Target, a hydrogenase maturation protease from Mycobacteriaceae: MTGETGGIVIIGIGNGYRRDDGVGVAVAAALDVRAIPSVVAKTGIADPMSLVEAWTGASLVVIIDAAIANPSDPGRIRRCDLTDLCIQSDGLHSHRIDIERTYALGRVLGRVPGELVLFTIEVPDTDHGIGLSRPVAGAVPKVVEMVVAEIGRALQAR

Starting design, a 92-residue minibinder: SRRAEILAALDREYRERVAELRRKNRNLFREADGVEARFDREEAAGGLSEADERRRAETRRAIPEQREHLPDFLPNFLADLREEIRERARAV

The two are predicted to dock like this:
Amino acid sequence: MTGETGGIVIIGIGNGYRRDDGVGVAVAAALDVRAIPSVVAKTGIADPMSLVEAWTGASLVVIIDAAIANPSDPGRIRRCDLTDLCIQSDGLHSHRIDIERTYALGRVLGRVPGELVLFTIEVPDTDHGIGLSRPVAGAVPKVVEMVVAEIGRALQAR
Amino acid sequence: SRRAEILAALDREYRERVAELRRKNRNLFREADGVEARFDREEAAGGLSEADERRRAETRRAIPEQREHLPDFLPNFLADLREEIRERARAV
Repeated sequence: MTGETGGIVIIGIGNGYRRDDGVGVAVAAALDVRAIPSVVAKTGIADPMSLVEAWTGASLVVIIDAAIANPSDPGRIRRCDLTDLCIQSDGLHSHRIDIERTYALGRVLGRVPGELVLFTIEVPDTDHGIGLSRPVAGAVPKVVEMVVAEIGRALQAR
Repeated sequence: SRRAEILAALDREYRERVAELRRKNRNLFREADGVEARFDREEAAGGLSEADERRRAETRRAIPEQREHLPDFLPNFLADLREEIRERARAV
């Protein structure tokens, strides 16, 4: 018996062994430490099907992912929801999973969350190695508070 | 030795995670094929509603797009996983 169905899922996308590509993992880990009731934080999701599985049944999924843009503004945070997914339309490139495409797959399979919010953090460095660059590390606490606000909003609407 | 036991456990974890990804990919396309087959049966049984026609059109677009990008995911996943395991092994 698990309380995860119909709850809130936080998904940190990325690889912590590729410098700033670990920003989503760092945010998810920080939220996990908060131990917020009815909220599950997940990491290690690297493929579309696992992402669909992770968000199936959730009333809200919040996804945190790194993004690369040219020109670069390291640490810049963007928020998107289902109506305006911030897909590469403004020069944003390269992330591990295409969230819009994965959501379309979920719709086809009948497996979508009630709400989806995506936060991206713009990163300059995804080389091999552990550790976030200074501007990306500085963004982590800001994103954490934004996610907490989303959780609060979602719980109040119930 | 203790180090050798840890490295062997990491190797087993690597193999298990690769196998799991491959299994998930097979299951994905099996499920997608089932969705398309259901639309075909519904059409044969009496036709599709306008909403179902839109869903079938979306299915016909989304599944080939996902298949087209599958070759990109597997090599990248394997490279990232191998790097993860190597870094964890260095900590041993």

The site has two parts. A largely hydrophobic helical patch holds target Pro48, Met49, Leu105, Val108 and Leu109, with the charges of Glu53, Arg101 and Arg111 around it. Beyond target Ala46 and Asp47, loops present a more polar surface made of Asn15, Tyr17, Arg18 and His128. Both binder helices lie against the helical patch, and the end of helix 2 extends to the loops. Nothing here has been assayed: the structures and all effects on binding are a model's predictions. Each variant is built on the baseline, the best design up to that point, and compared with it.

F73A is inferior to the starting design by the score. In the middle of binder helix 2, Phe73 rests against target Pro48, a typical pairing of aromatic and proline rings. With alanine, the model cannot place the binder reliably. The ring may help seat this particular design, though there is no dependable structure to confirm it. The baseline keeps Phe73.

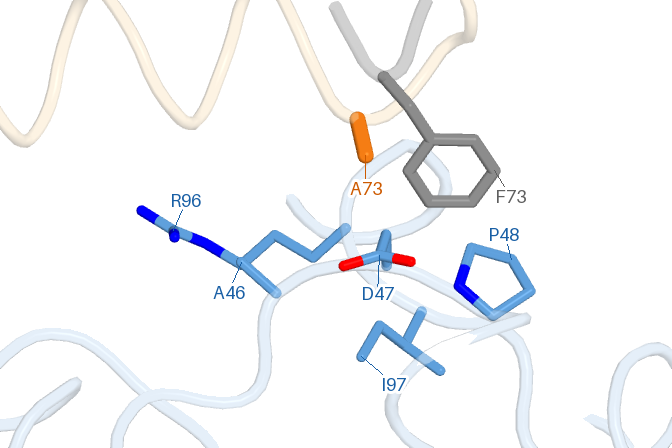
F73A beside target Ala46, Asp47 and Pro48, with the old side chain in gray, the new one in orange and target residues in blue. The close-ups each come from a single predicted structure, whose polar contacts are dashed; only those that persist from model to model count as bonds in the text.

D80L underperforms in silico. Binder Asp80, further along helix 2, forms salt bridges with target Arg18 and Arg96. Leucine is similarly branched but has no charge to offer either arginine, and the variant's binding mode is uncertain. Losing those ion pairs is the likely cost.

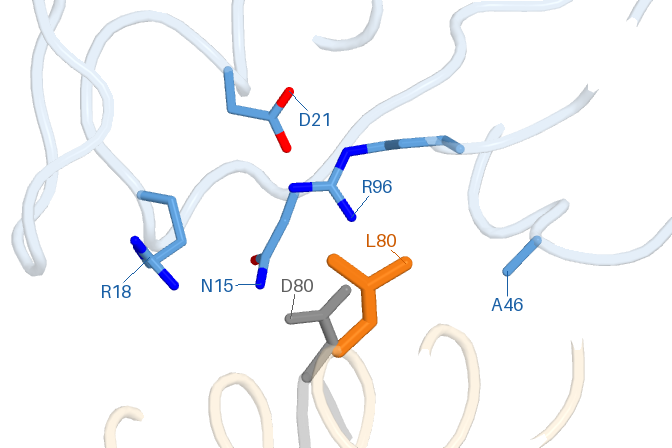
D80L with target Arg18 and Arg96 and nearby Asn15.

The predicted effect of E31K is negative. Glu31 on binder helix 1 lies against target Leu109 and pairs with target Arg111. The lysine variant yields no trustworthy complex, plausibly because reversing the charge turns an attraction at the edge of the hydrophobic patch into a repulsion.

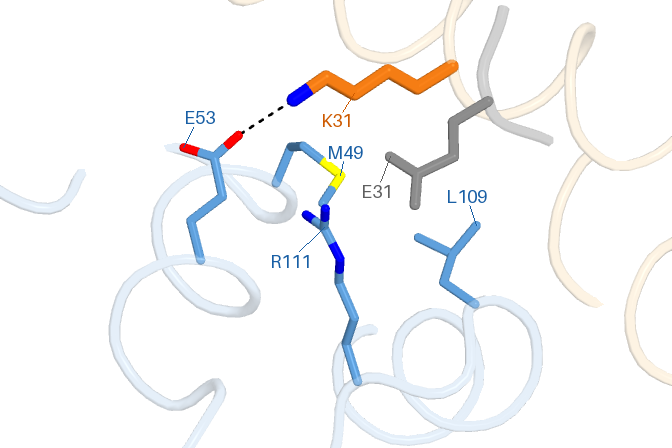
E31K near target Leu109 and Arg111.

E83R is level with the baseline by the score. Binder Glu83, late in helix 2, touches target His128. Arginine keeps that contact and adds a hydrogen bond to the histidine, but also brings a positive charge close to target Arg18. The two effects may cancel, and Glu83 stays.

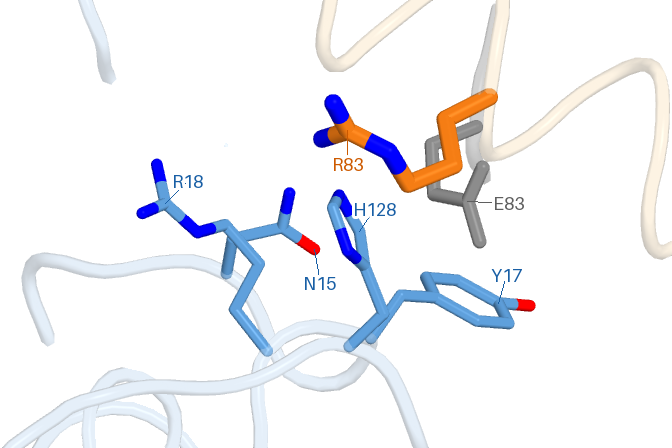
E83R alongside target Arg18 and His128.

E87M outperforms the starting design in silico. Near the end of binder helix 2, Glu87 contacts target Tyr17, whereas methionine spreads across target Tyr17, His128 and Gly129. A flexible, nonpolar side chain suits aromatic surfaces, and it probably does more here than a glutamate whose charge has no partner. This variant becomes the baseline.

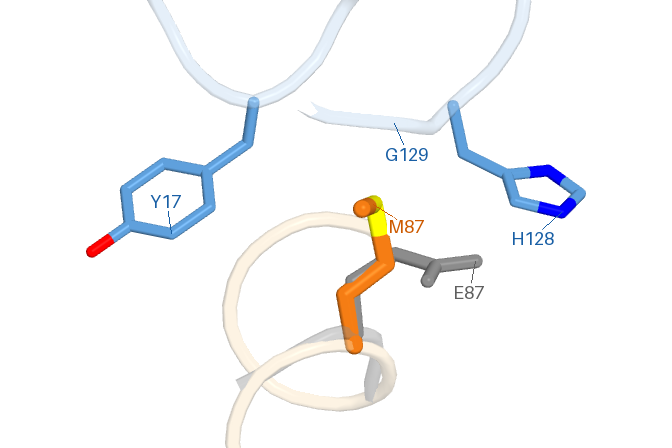
E87M with target Tyr17, His128 and Gly129, the old binder overlaid on the new pose.

E31D+A32R is far inferior by the score. On binder helix 1, Glu31 supplies the salt bridge to target Arg111, while Ala32 only grazes target Leu109. No reliable arrangement emerges for the variant. Aspartate may be too short to preserve the bridge, and the added arginine may repel target Arg111, but their contributions cannot be separated.

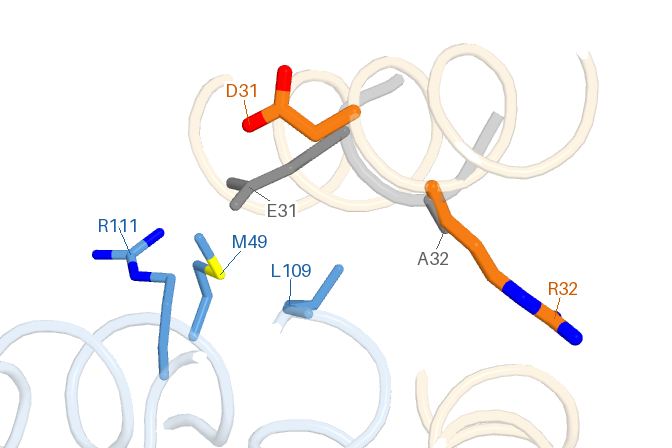
E31D+A32R overlaid on the earlier design's pose, near target Met49, Leu109 and Arg111.

For R55I, the predicted effect is neutral. Arg55 on binder helix 2 has no lasting contact with the target, and isoleucine merely brushes target Arg107 and Val108. Nearby, binder Glu58 trades contact with target Val108 for target Ala104. Position 55 seems too peripheral for this hydrophobic side chain to add much, and the substitution is dropped.

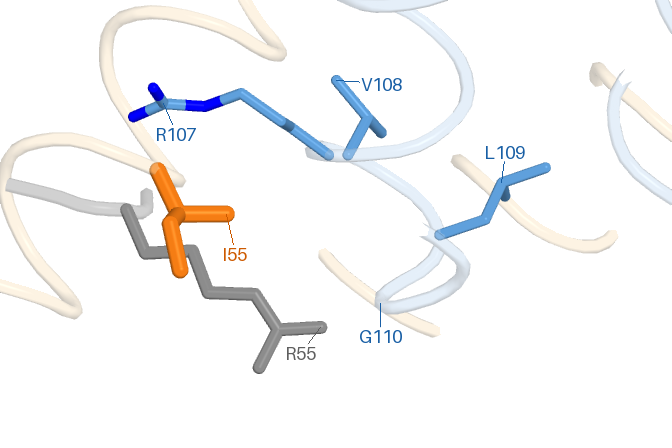
R55I next to target Arg107 and Val108.

R56I+F77A+M87D, all on binder helix 2, is superior by the score. Position 56 makes no steady contact before or after. Binder Phe77 lies on target Ala46, while the smaller Ala77 meets target Asp47. Binder Asp87 replaces the methionine's packing with hydrogen bonds to target Asn15 and His128 and a salt bridge to target Arg18.

The binder also shifts. Its Val35, Gln66 and Phe73 gain contacts with target Leu109, Val108 and Leu105, respectively, while the losses include a hydrogen bond from binder His69 to target Arg101. The aspartate's polar network is an attractive explanation, and less bulk at position 77 may let the helix settle differently, but this variant isolates neither. All three substitutions enter the baseline.

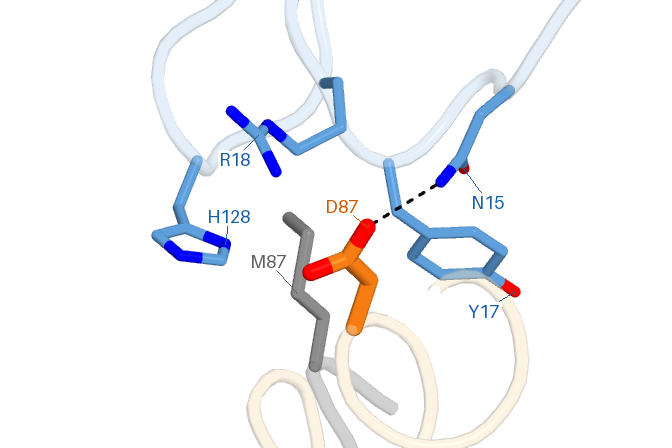
M87D among target Asn15, Tyr17, Arg18 and His128, the old binder overlaid on the new pose.

L28I+R38F underperforms by a wide margin in silico. On binder helix 1, Leu28 sits against target Met49 and Leu105, and Arg38 skims target Val108 and Leu109. The model finds no convincing placement for the variant. Isoleucine branches closer to the backbone and favors a helix less than leucine, while phenylalanine puts a rigid ring in place of a flexible, charged chain. Either or both could contribute.

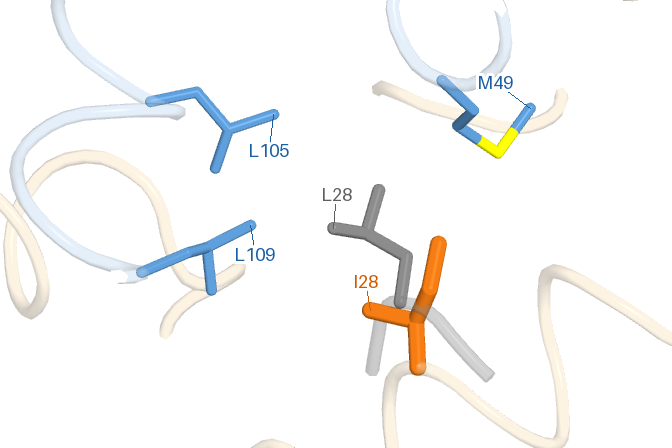
L28I overlaid on the earlier design's pose, with target Met49, Leu105 and Leu109.

L28I+T59M has a negative predicted effect. Binder Ile28 retains the leucine's contacts with target Met49 and Leu105, so isoleucine can occupy this site. On binder helix 2, Thr59 touches target Val108, but methionine reaches target Gly110 instead. Binder Asn25 also loses contact with target Met49. Poorer coverage of the hydrophobic patch is a possible cause, with neither substitution tested alone.

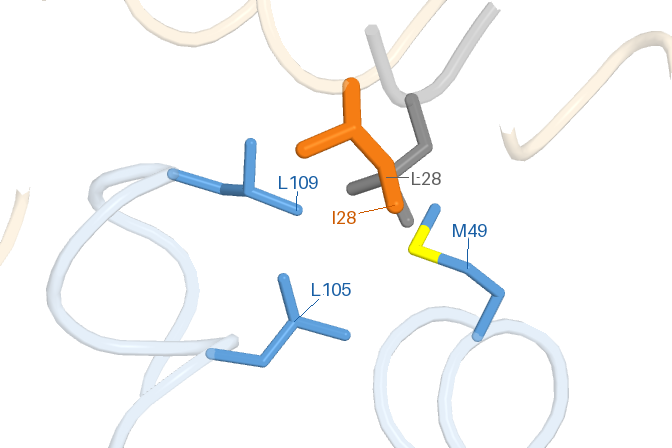
L28I facing target Met49, Leu105 and Leu109.

E84D performs about as well as the baseline in silico. At this position on binder helix 2, either acid makes only glancing contact with target Asn15, which may be why length matters little. The contact between binder Asn25 and target Met49 disappears here too, suggesting that its loss alone costs little. Glu84 is retained.

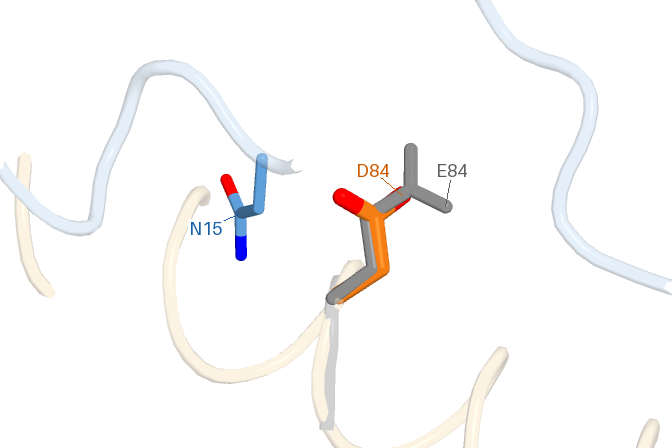
E84D beside target Asn15.

By the score, Q66L+D87E is inferior. Gln66 on binder helix 2 spans target Ala104, Leu105 and Val108, and leucine keeps only the latter two. Binder Glu87 still touches target Arg18 and hydrogen-bonds to target His128, but lacks the aspartate's salt bridge and its hydrogen bond to target Asn15. Binder Asn25 again leaves target Met49. Both substitutions give something up, so either could be responsible.

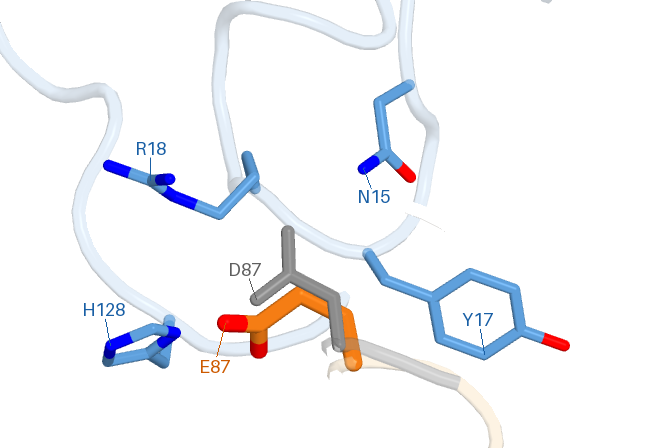
D87E among target Asn15, Tyr17, Arg18 and His128.

D87E alone also underperforms in silico. The binder's links from position 87 to target Asn15, Arg18 and His128 give way to simple contact with target Tyr17. The binder moves as well: its Lys24 switches salt-bridge partner from target Glu53 to target Asp47, and its Glu31 loses the bridge to target Arg111. Since the charge is unchanged, the extra methylene probably puts the carboxylate out of register with the loop residues. Asp87 stays.

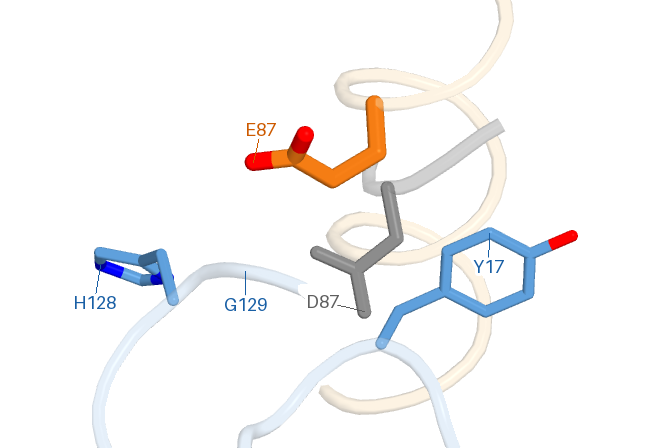
D87E with target Tyr17, His128 and Gly129, the old binder overlaid on the new pose.

H69F leaves the score essentially unchanged. His69 on binder helix 2 leans on target Arg101, and phenylalanine does the same. Either flat ring can lie along an arginine, so the histidine's polar atoms appear dispensable in this baseline. The substitution is not carried forward.

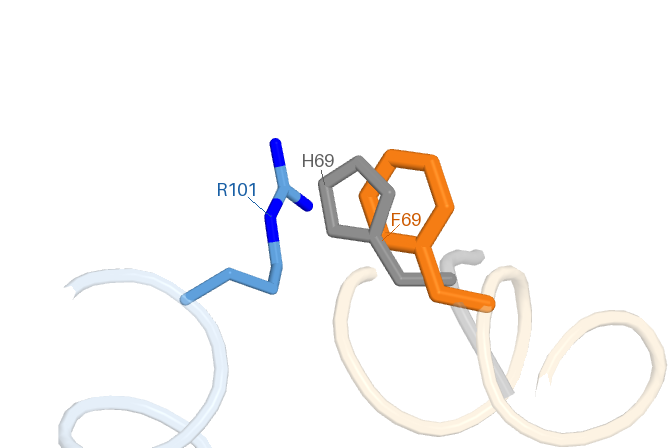
H69F against target Arg101.

The predicted effect of A91L is neutral. At the tip of binder helix 2, Ala91 contacts target Tyr17, and leucine extends to target Ile130 as well. The added contact brings no clear benefit, perhaps because helix ends tend to be mobile and exposed. Ala91 remains.

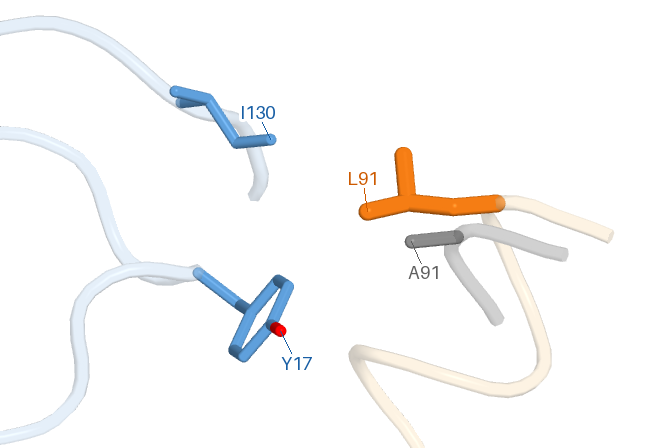
A91L near target Tyr17 and Ile130.

A62Y+H69W+D87E has a strongly negative predicted effect. In the baseline, binder Ala62 just reaches target Val108, binder His69 rests on target Arg101, and binder Asp87 engages the polar loops. The variant cannot be positioned with confidence. It includes a substitution already unfavorable alone, D87E, and the two large rings on helix 2 may additionally crowd the helical patch.

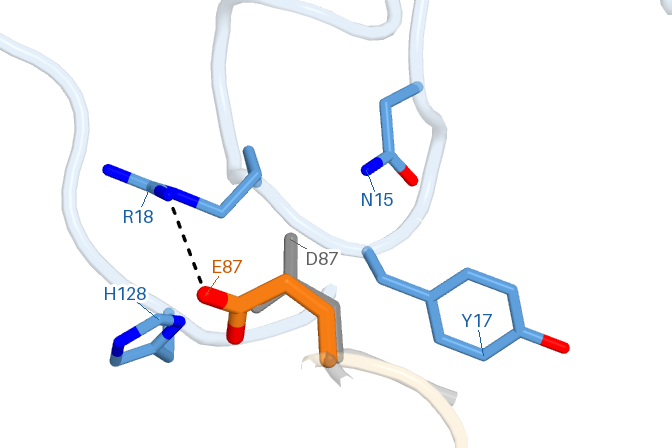
D87E shown with target Asn15, Tyr17, Arg18 and His128.

P71V+F73A is far superior by the score. Binder position 71 has no steady target contact as either proline or valine. Binder Ala73 still meets target Pro48 but gives up the phenylalanine's contact with target Leu105. Binder His69 now reaches both of those residues, and binder Ile63 gains target Val108. In exchange, binder Leu28 leaves target Leu105, binder Val35 leaves target Leu109, and binder Glu58 loses its salt bridge to target Arg107.

Proline lacks the backbone NH needed for helical hydrogen bonding, so replacing it may let helix 2 adopt a shape in which a small residue at 73 fits well. F73A alone is unfavorable in the starting design, so its effect appears to depend on context. That context includes the earlier substitutions as well as P71V, which is not tested alone. Both substitutions join the baseline.

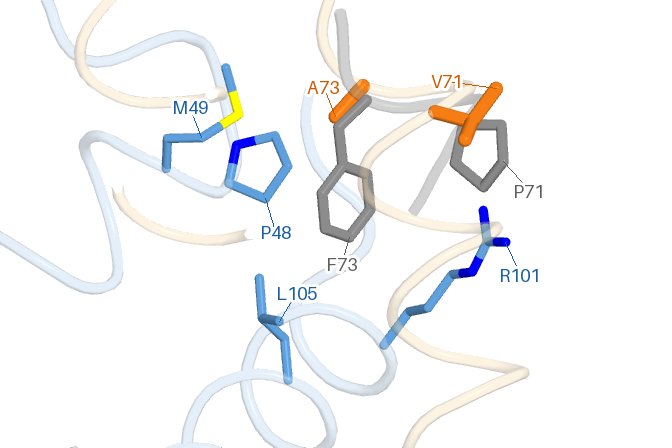
P71V+F73A with target Pro48, Met49, Arg101 and Leu105.

K24W+A77E+D87V underperforms heavily in silico. Lys24 on binder helix 1 lies along target Met49, hydrogen-bonds to target Ser50 and pairs with target Glu53, a combination tryptophan cannot reproduce. Glutamate at binder position 77 would put an acid where alanine touches target Asp47, and valine at 87 cannot make the aspartate's polar bonds. Any of these could hurt, and the modelled complex is too uncertain to distinguish them. The baseline stands.

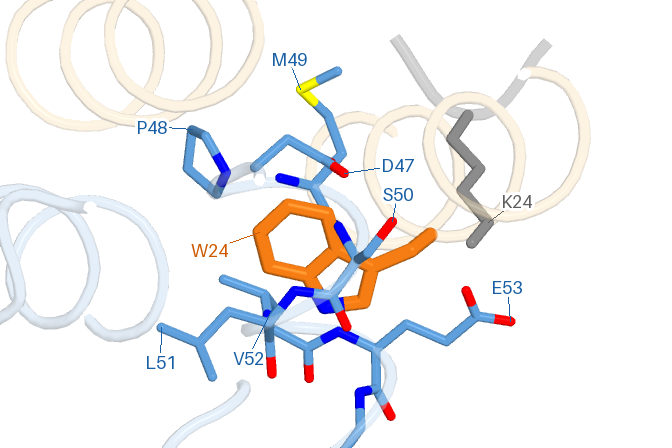
K24W overlaid on the earlier design's pose, near target Met49, Ser50 and Glu53.

The best design overall carries R56I+P71V+F73A+F77A+E87D relative to the start. It is far superior to the starting design by the score, and its interface is predicted with confidence.

Final design: SRRAEILAALDREYRERVAELRRKNRNLFREADGVEARFDREEAAGGLSEADERRIAETRRAIPEQREHLVDALPNALADLREEIRDRARAV

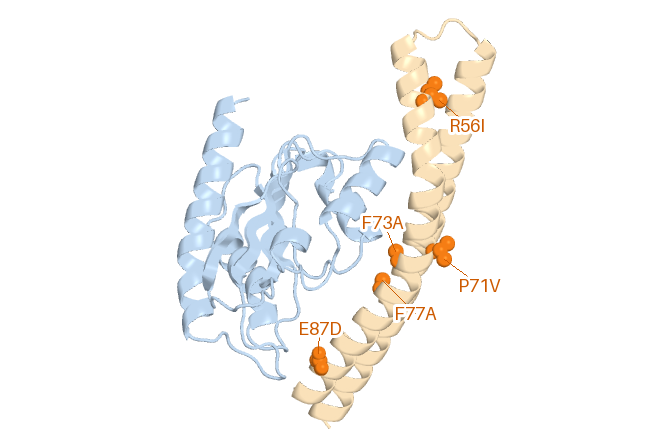
The whole final complex, with the target in pale blue, the binder in pale orange and side chains that differ from the start as orange spheres.

The predictions favor a binder that covers the target's helical patch with side chains of moderate size. Binder Leu28 and Leu70 flank target Met49, binder Thr59, Ile63 and Gln66 gather around target Val108, and Gln66 also hydrogen-bonds to the backbone of target Leu105. A ring at binder position 69 suits target Arg101. Alanines at binder positions 73 and 77 fit over target Pro48 and Asp47, though the support for each comes only with its accompanying substitutions, including removal of the proline at 71 in the case of Ala73.

Around that patch, the predictions favor complementary charges: binder Lys24 opposite target Glu53, binder Glu31 opposite target Arg111, and binder Asp72 opposite target Arg101. At the loops, binder Glu83 and Asp87 pair with target Arg18, with the short aspartate also bonding to target Asn15 and His128, while binder Arg88 and Ala91 cover target Tyr17.

The clearest things to avoid are reversing the binder's charge at 31, lengthening its Asp87 to glutamate and, at least in the starting pose, replacing its acid at 80 with leucine. Combinations that put isoleucine at 28 or add large aromatics around the helical patch also fare poorly, though the individual causes are unresolved. Extra hydrophobic contact at peripheral binder positions 55 and 91 brings no predicted gain.